Q: What is the target?

A: It is RelE from Bacteroidota, the mRNA-degrading endonuclease of the RelBE toxin-antitoxin system.

Q: Here is the target sequence: MKVDFLAKFDKDVDNILDKSILEDIADVIETVELAENITELKNIKKLVGFKNAYRIKIGKYRIGFFFENQTVEFARVVHRKDIYKIFP

And here is the starting design, a 90-residue minibinder: HPSREELIREARREFEELFSELRSLLERHERSGGLDEGVERALKRTERKFKEVKRRYKPVDREFVKEKTFVKAMINDLKLRIREARRRRQ

Here is the predicted structure of the unmutated complex.
Amino acid sequence: MKVDFLAKFDKDVDNILDKSILEDIADVIETVELAENITELKNIKKLVGFKNAYRIKIGKYRIGFFFENQTVEFARVVHRKDIYKIFP
Amino acid sequence: HPSREELIREARREFEELFSELRSLLERHERSGGLDEGVERALKRTERKFKEVKRRYKPVDREFVKEKTFVKAMINDLKLRIREARRRRQ
């Protein structure tokens, strides 16, 4: 699938120091690039009440993304305690 | 003024060099059992290079989110390994 990134996602990554989380984020990006549809993604959940908003679990972190027209737009990556306040 | 495509090609080359440098530094560190103190100085130079690459290629930075994430992970891992090796010698 095609991938795109909001500026906030890049800033969120800059705030992460944990090697394991950073590697997992990079692996998710690659998996999305290679996948044919979002149903192939593991640890994914569609957010009820929002159009095309999803989240992925990575340890204690969450990736929030939008999906439309075979394009995944990575919006946020933050600690699970913070994702519901800021995403979507 | 380089084109967007030229910037992307240049940035890819810079990231490949960063990956190669970091792999080499990890190998040096591991092969020496953490006793090669030159690895930390070289890592600081590589980290400065990474910051410069991010700054220079800001116009195309969205093309390299994955690569930036991998480089950051490698830097942080090697910093931790160096700190742990130093603690064991003390």
């Amino acid at each position: 699938m095609k991938v795109d990134f909001l500026a906030k996602f890049d800033k969120d990554v800059d705030n992460i120091l944990d090697k394991s989380i950073l590697e997992d984020i990079a692996d998710v990006i690659e998996t999305v690039e290679l996948a044919e549809n979002i149903t192939e993604l593991k640890n994914i959940k569609k957010l009820v009440g929002f159009k095309n908003a999803y989240r992925i679990k990575i340890g204690k972190y969450r990736i929030g993304f939008f999906f439309e027209n075979q394009t995944v737009e990575f919006a946020r990556v933050v600690h699970r305690k913070d994702i519901y306040k800021i995403f979507p | 003024h380089p084109s967007r495509e030229e910037l992307i090609r240049e940035a890819r080359r810079e990231f490949e060099e960063l990956f190669s440098e970091l792999r080499s530094l990890l190998e040096r560190h591991e092969r020496s059992g953490g006793l090669d103190e030159g690895v930390e100085r070289a890592l600081k130079r590589t980290e400065r290079k990474f910051k410069e690459v991010k700054r220079r290629y800001k116009p195309v930075d969205r093309e390299f989110v994955k690569e930036k994430t991998f480089v950051k992970a490698m830097i942080n891992d090697l910093k931790l390994r160096i700190r742990e090796a130093r603690r064991r010698r003390q």

Which part of the target matters?

A: The site runs from F5 to E33 and is mostly helical, mixing nonpolar side chains with charged ones. The binder residues discussed here are all numbered above 50, and every substitution lies in the binder's third helix. All the structures and binding effects are predicted by computation, and none is measured in a laboratory.

Q: The first mutant has N to L at position 76 and L to E at position 80. How does it compare with the start?

A: It is a better predicted binder and becomes the incumbent, the design that later mutants build on. The start cannot be placed on the target with confidence, but here L76 rests against target L17, while E80 has no consistent partner. Pairing leucines plausibly helps, though the effects of the substitutions cannot be separated.

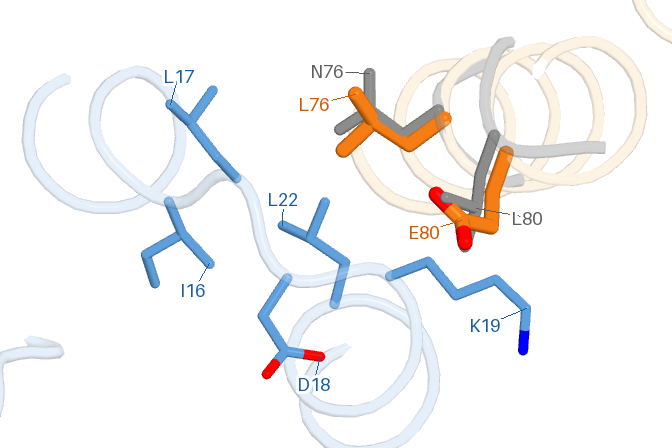
N to L at position 76 and L to E at position 80, with old side chains gray, new ones orange and target residues, including L17 and K19, blue. These views use one predicted model apiece and draw its polar contacts as dashes; some don't hold up in repeat predictions, and the text doesn't count them.

Q: What about R to K at position 62 with D to G at position 77?

A: Predicted affinity is about the same, so the incumbent stays. K62 keeps arginine's hydrogen bond to the target's F5 backbone but lacks its salt bridge to D4. G77 gives up the salt bridge to target K19 and hardly reaches it. Neither charge pair seems essential here.

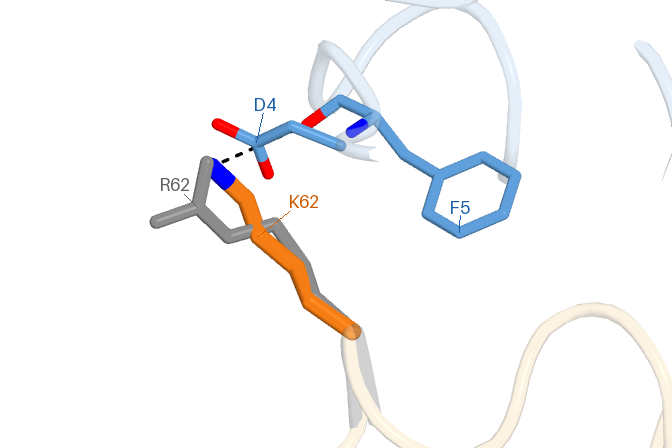
R to K at position 62, beside target D4 and F5.

Q: And K to M at position 72?

A: That is predicted to boost binding, and it is carried forward. Lysine hydrogen-bonds to the target backbone at V13, D14 and I16 and touches L22, whereas methionine lies against V13, D14 and L22. Binder K68 also gains a hydrogen bond to the D10 backbone and a salt bridge to D14, and L76 reaches target K19. A flexible, nonpolar chain probably suits the V13 and L22 surface better than a charged one.

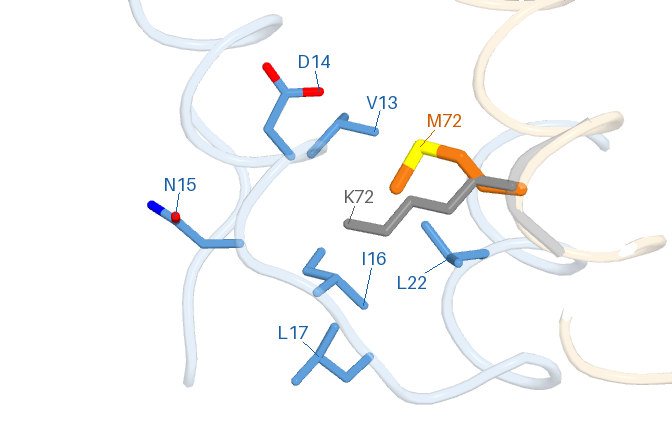
K to M at position 72, among target V13, D14, I16 and L22.

Q: What does K to L at position 66 do?

A: It leaves predicted affinity essentially unchanged and is not kept. Leucine retains contact with target I29 and E30 and adds A26, but gives up the salt bridge to E33. Elsewhere, binder F70 gains E30 while T69 loses V13. The gains and losses may cancel.

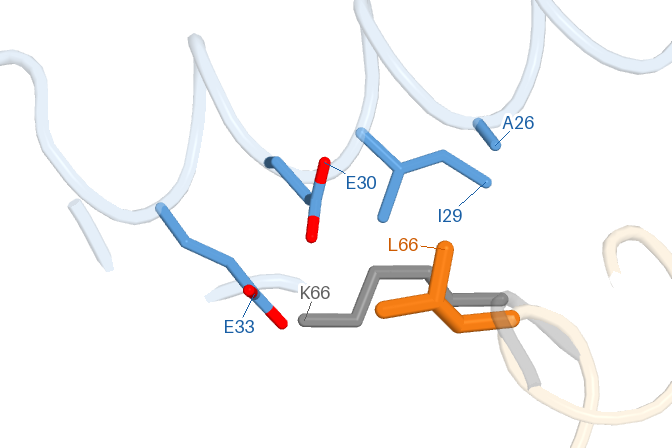
K to L at position 66, with target A26, I29, E30 and E33.

Q: How does M to L at position 72 fare?

A: The mutant is a poorer predicted binder, so methionine stays. Leucine still meets target L22 but loses V13 and D14. Being nonpolar is apparently not enough, and the shorter, branched chain may be unable to span this patch.

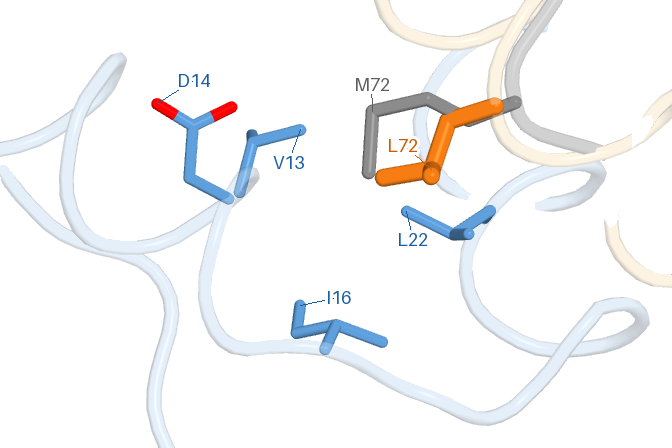
M to L at position 72, near target V13, D14 and L22.

Q: Suppose K to N at position 68 comes with M to S at position 72?

A: Predicted affinity is far lower, and the mutant has no reliable placement on the target. The incumbent's K68 forms salt bridges with target D10 and D14, and its M72 covers V13, D14 and L22. Short, neutral, polar replacements probably do neither job, although the blame cannot be divided between them.

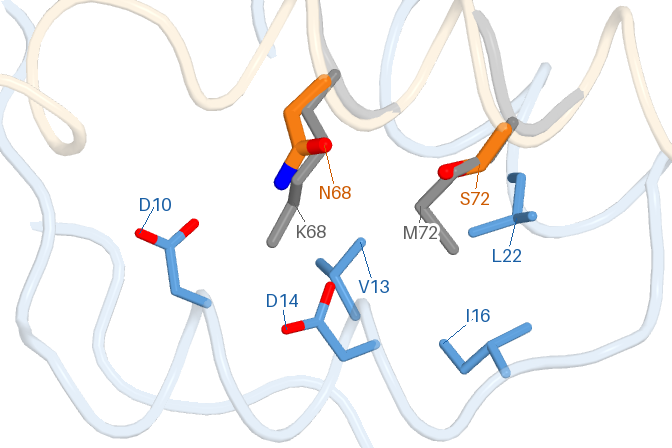
K to N at position 68 and M to S at position 72, with target D10, V13, D14 and L22.

Q: What comes of D to H at position 61 plus V to W at position 65?

A: The pair is predicted to diminish binding. H61 replaces a like-charge approach to target D10 with a hydrogen bond. W65 keeps F5 and F9 and trades D10 for V13 and I29, and binder K54 gains a salt bridge to D14. However, K68 loses its bonds to D10, and K66 loses E30. The bulky tryptophan may be displacing its neighbours.

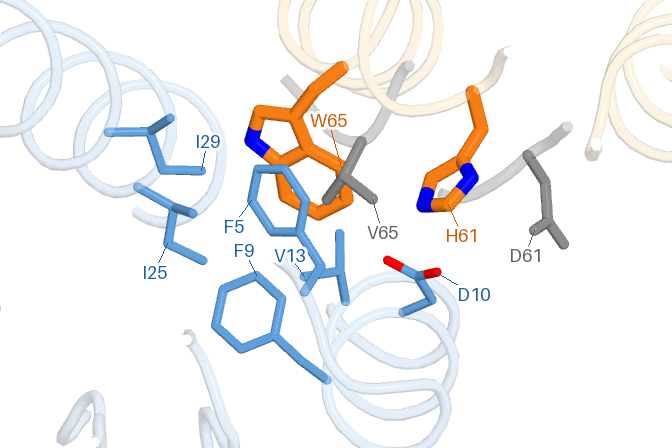
D to H at position 61 and V to W at position 65, with target F5, F9, D10, V13 and I29.

Q: And D to M at position 61, by itself?

A: There is no appreciable change in predicted affinity, and the incumbent stands. Methionine removes the negative charge near target D10 but only grazes that residue. The repulsion seems to cost little.

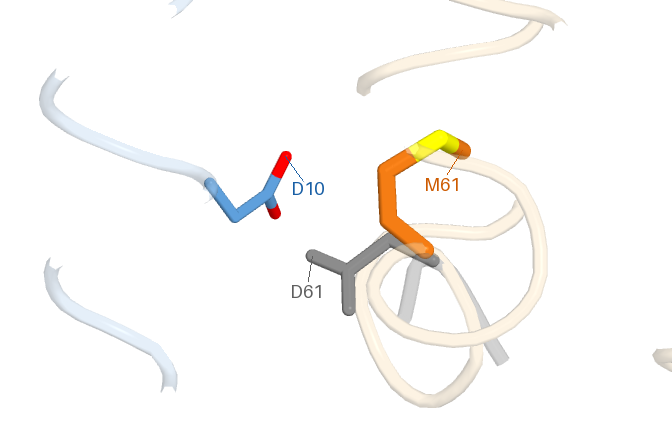
D to M at position 61, beside target D10.

Q: What happens with K to V at position 66?

A: Predicted affinity is lower. Valine touches target I29 but loses E30 and the salt bridge to E33, and binder T69 loses I25. Unlike leucine, it seems too short to make up for the charge pair with new packing.

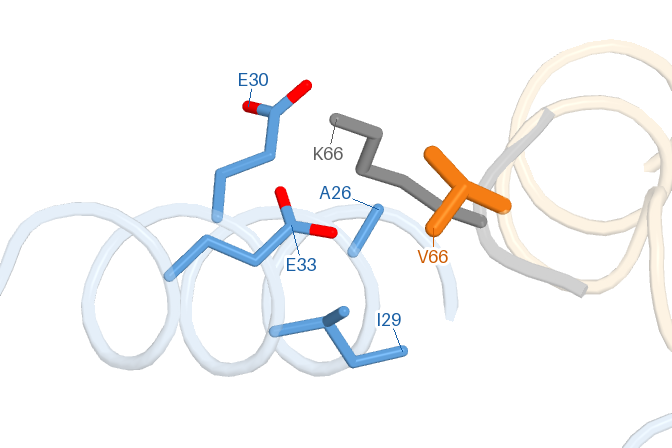
K to V at position 66, with target A26, I29, E30 and E33.

Q: How about M to Q at position 72?

A: This is a far poorer predicted binder. Glutamine hydrogen-bonds to the target backbone at V13 and I16 and touches L22, but lacks methionine's packing against V13 and D14. Binder K68 loses its D10 backbone bond and D14 salt bridge, and K66 loses E30. As with lysine here, bonds to the backbone appear a poor exchange for nonpolar coverage.

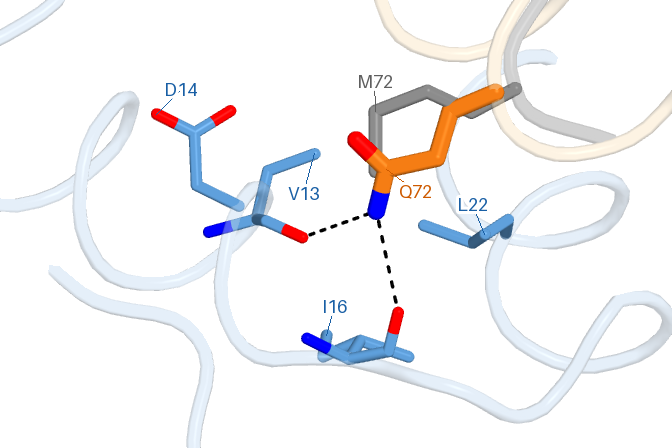
M to Q at position 72, among target V13, D14, I16 and L22.

Q: What if R to K at position 62 is paired with K to I at position 66?

A: Together they are predicted to diminish binding. K62 bonds to target D4 and the F5 backbone, where this incumbent's arginine only brushes F5. I66 keeps I29 and E30 but loses the E33 salt bridge without reaching A26 as leucine does. Branching close to the backbone, shared with valine, may fit poorly here, though isoleucine is not tested alone.

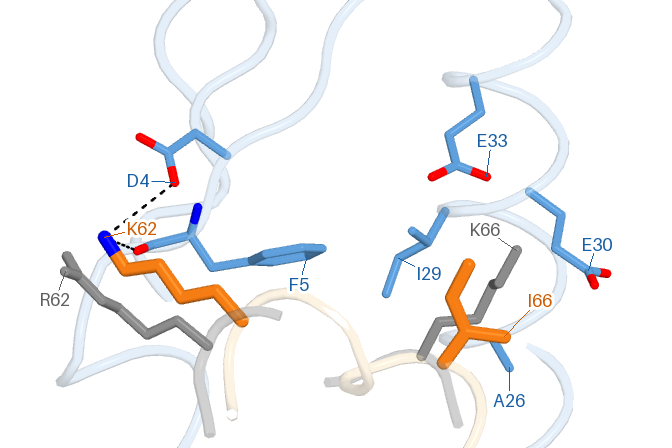
R to K at position 62 and K to I at position 66, with target D4, F5, I29, E30 and E33.

Q: What is the result of F to K at position 70?

A: Predicted affinity is higher, making this the new incumbent. Lysine preserves phenylalanine's contact with target A26 and adds a salt bridge to E30. That appears to outweigh binder K66 losing E30 and T69 losing A26. Lysine's hydrocarbon stem and charged tip suit a spot where a nonpolar surface meets an acidic one.

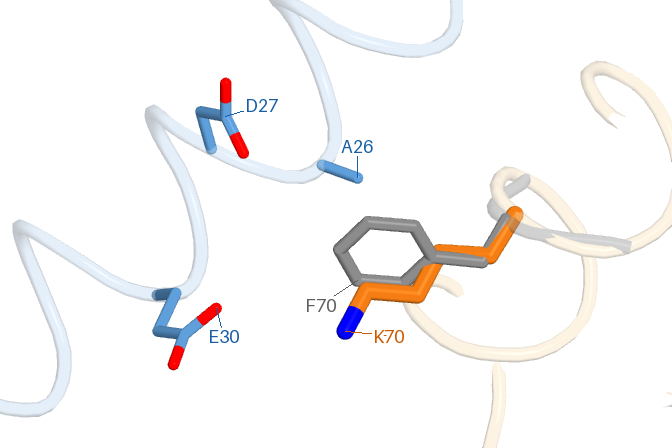
F to K at position 70, near target A26, D27 and E30.

Q: And A to K at position 73?

A: It is predicted to diminish binding sharply, leaving no trustworthy bound arrangement. Alanine sits just at the edge of contact with target K19, L22 and E23. A long lysine probably has no room there, and it may also repel K19.

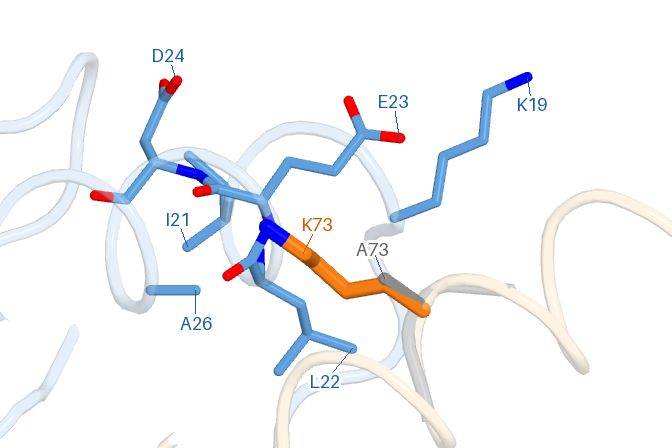
A to K at position 73, laid onto the incumbent's pose, with target K19, L22 and E23.

Q: How does L to K at position 76 compare?

A: It gives a poorer predicted binder, so leucine remains. Lysine still touches target L17 but exchanges K19 for L22. That shift alone explains little, though a positive charge may be unwelcome among leucines and close to K19.

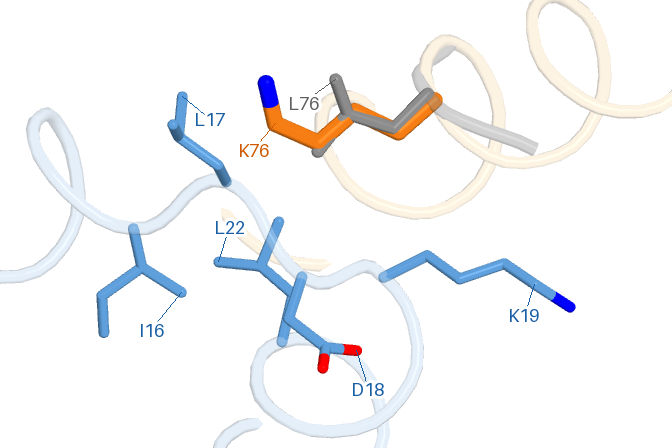
L to K at position 76, near target L17, K19 and L22.

Q: What about D to M at position 61 together with V to T at position 65?

A: This mutant is a better predicted binder, and both substitutions are kept. Threonine, about the size of valine, holds on to target F5 and F9 and adds a hydrogen bond to D10. M61 only skims D10, while binder R62 now leans on it. Since M61 alone makes little difference in an earlier incumbent, threonine is the likelier contributor, though the two may cooperate.

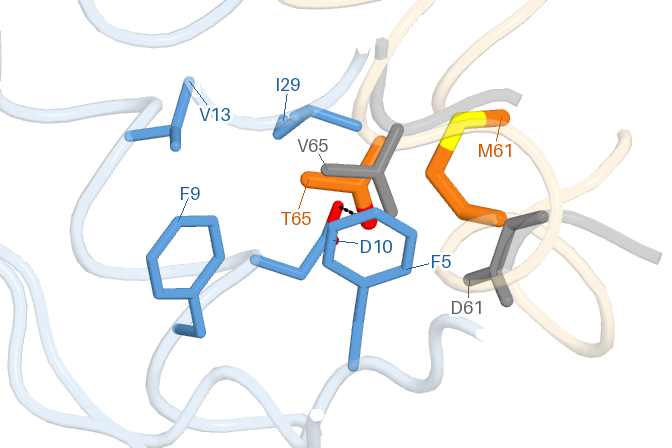
D to M at position 61 and V to T at position 65, with target F5, F9 and D10.

Q: What does K to L at position 66 do in this incumbent?

A: Here it is predicted to boost binding, and it is carried forward. Leucine again gives up the salt bridge to target E33 and lies across A26, I29 and E30. The same substitution is neutral before M61, T65 and K70 are present, so context matters. Perhaps K70 now supplies the positive charge this acidic stretch favors, freeing position 66 for packing.

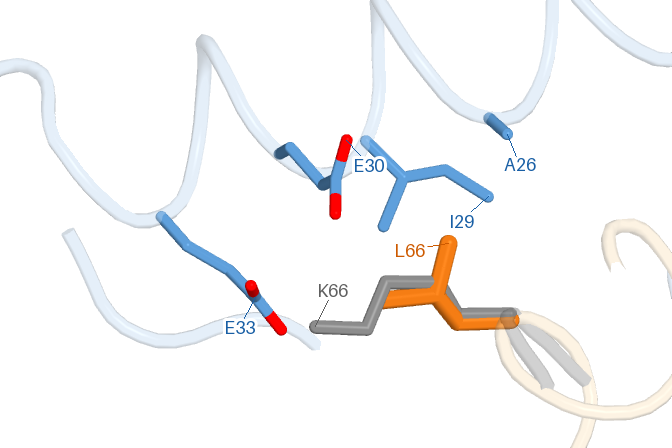
K to L at position 66, beside target A26, I29, E30 and E33.

Q: And T to I at position 69 with M to L at position 72?

A: Predicted affinity is lower. I69 keeps target L22 and swaps I25 for V13, while L72 again loses V13 and D14. Binder R62 also comes away from D10, and E80 loses a salt bridge it makes with K19 in the incumbent. L72 is unfavorable alone, so isoleucine need not be at fault.

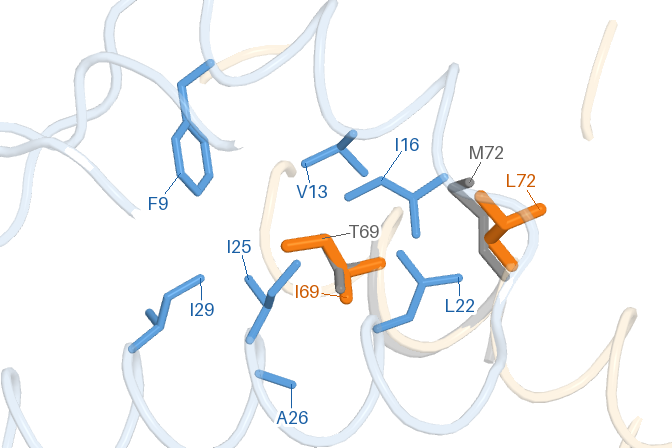
T to I at position 69 and M to L at position 72, with target V13, L22 and I25.

Q: How does T to V at position 69 turn out?

A: It is an equally good predicted binder, or nearly so, and threonine stays. Valine keeps target L22 and I25 and adds V13 and A26, yet the extra contacts bring no evident benefit. Threonine's hydroxyl appears dispensable here.

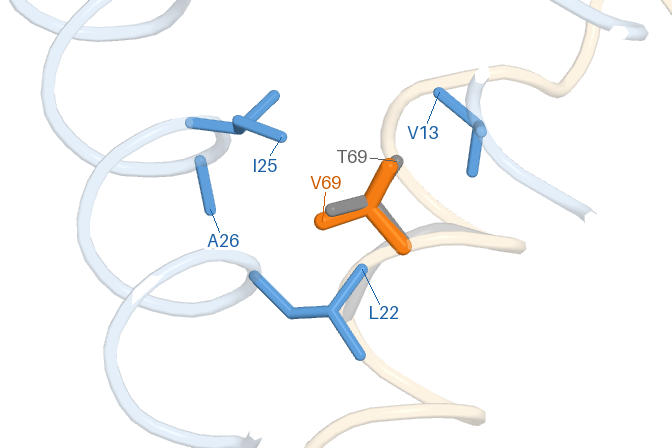
T to V at position 69, among target V13, L22, I25 and A26.

Q: What about T to W at position 65?

A: Predicted affinity is much lower. Tryptophan keeps target F5, F9 and a hydrogen bond to D10, and reaches V13. Around it, however, binder K68 loses its D10 backbone bond, T69 loses I25, and R62 leaves D10 for a salt bridge with D4. Both mutants containing W65 disturb K68, which suggests that the ring is too large for the helix to sit closely.

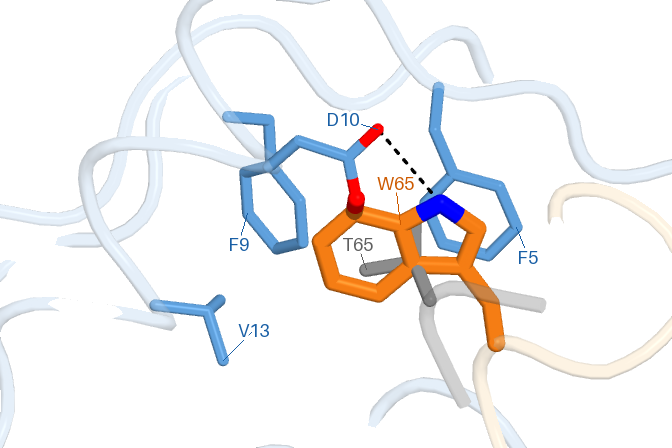
T to W at position 65, with target F5, F9, D10 and V13.

Q: Which design is best overall?

A: The one carrying M61, T65, L66, K70, M72, L76 and E80. It is a far better predicted binder than the start, and its interface is modelled with confidence.

Its sequence is: HPSREELIREARREFEELFSELRSLLERHERSGGLDEGVERALKRTERKFKEVKRRYKPVMREFTLEKTKVMAMILDLKERIREARRRRQ

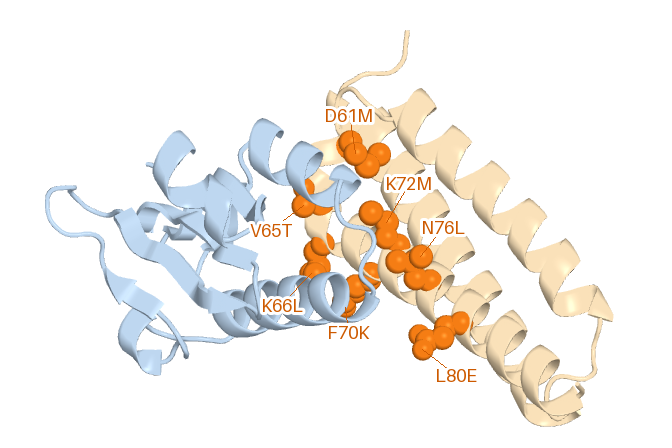
The whole final complex, with the target pale blue, the binder pale orange and side chains that differ from the start as orange spheres.

Q: So what does this target want from a binder?

A: The predictions favor a helix that covers the target's nonpolar surface and meets the flanking acids with positive charges. The clearest preference is methionine at position 72, spanning target V13, D14 and L22. Leucine suits position 76, against L17 and K19, and in the final context position 66, against A26, I29 and E30. Compact residues fit the middle: threonine at 65 touches F5 and F9 while bonding to D10, and either threonine or valine serves at 69.

Along the edges, binder K68 pairs with target D10 and D14, and K70 with E30. Binder R62 bonds to the F5 backbone, and D77 and E80 pair with K19, although positions 62 and 77 appear tolerant of change.

The predictions argue against tryptophan at 65, lysine at 73 or 76, valine and possibly isoleucine at 66, and leucine or polar residues at 72. They favor side chains that fit the available space and leave their neighbours' contacts largely intact, since added contacts alone do not reliably raise predicted affinity.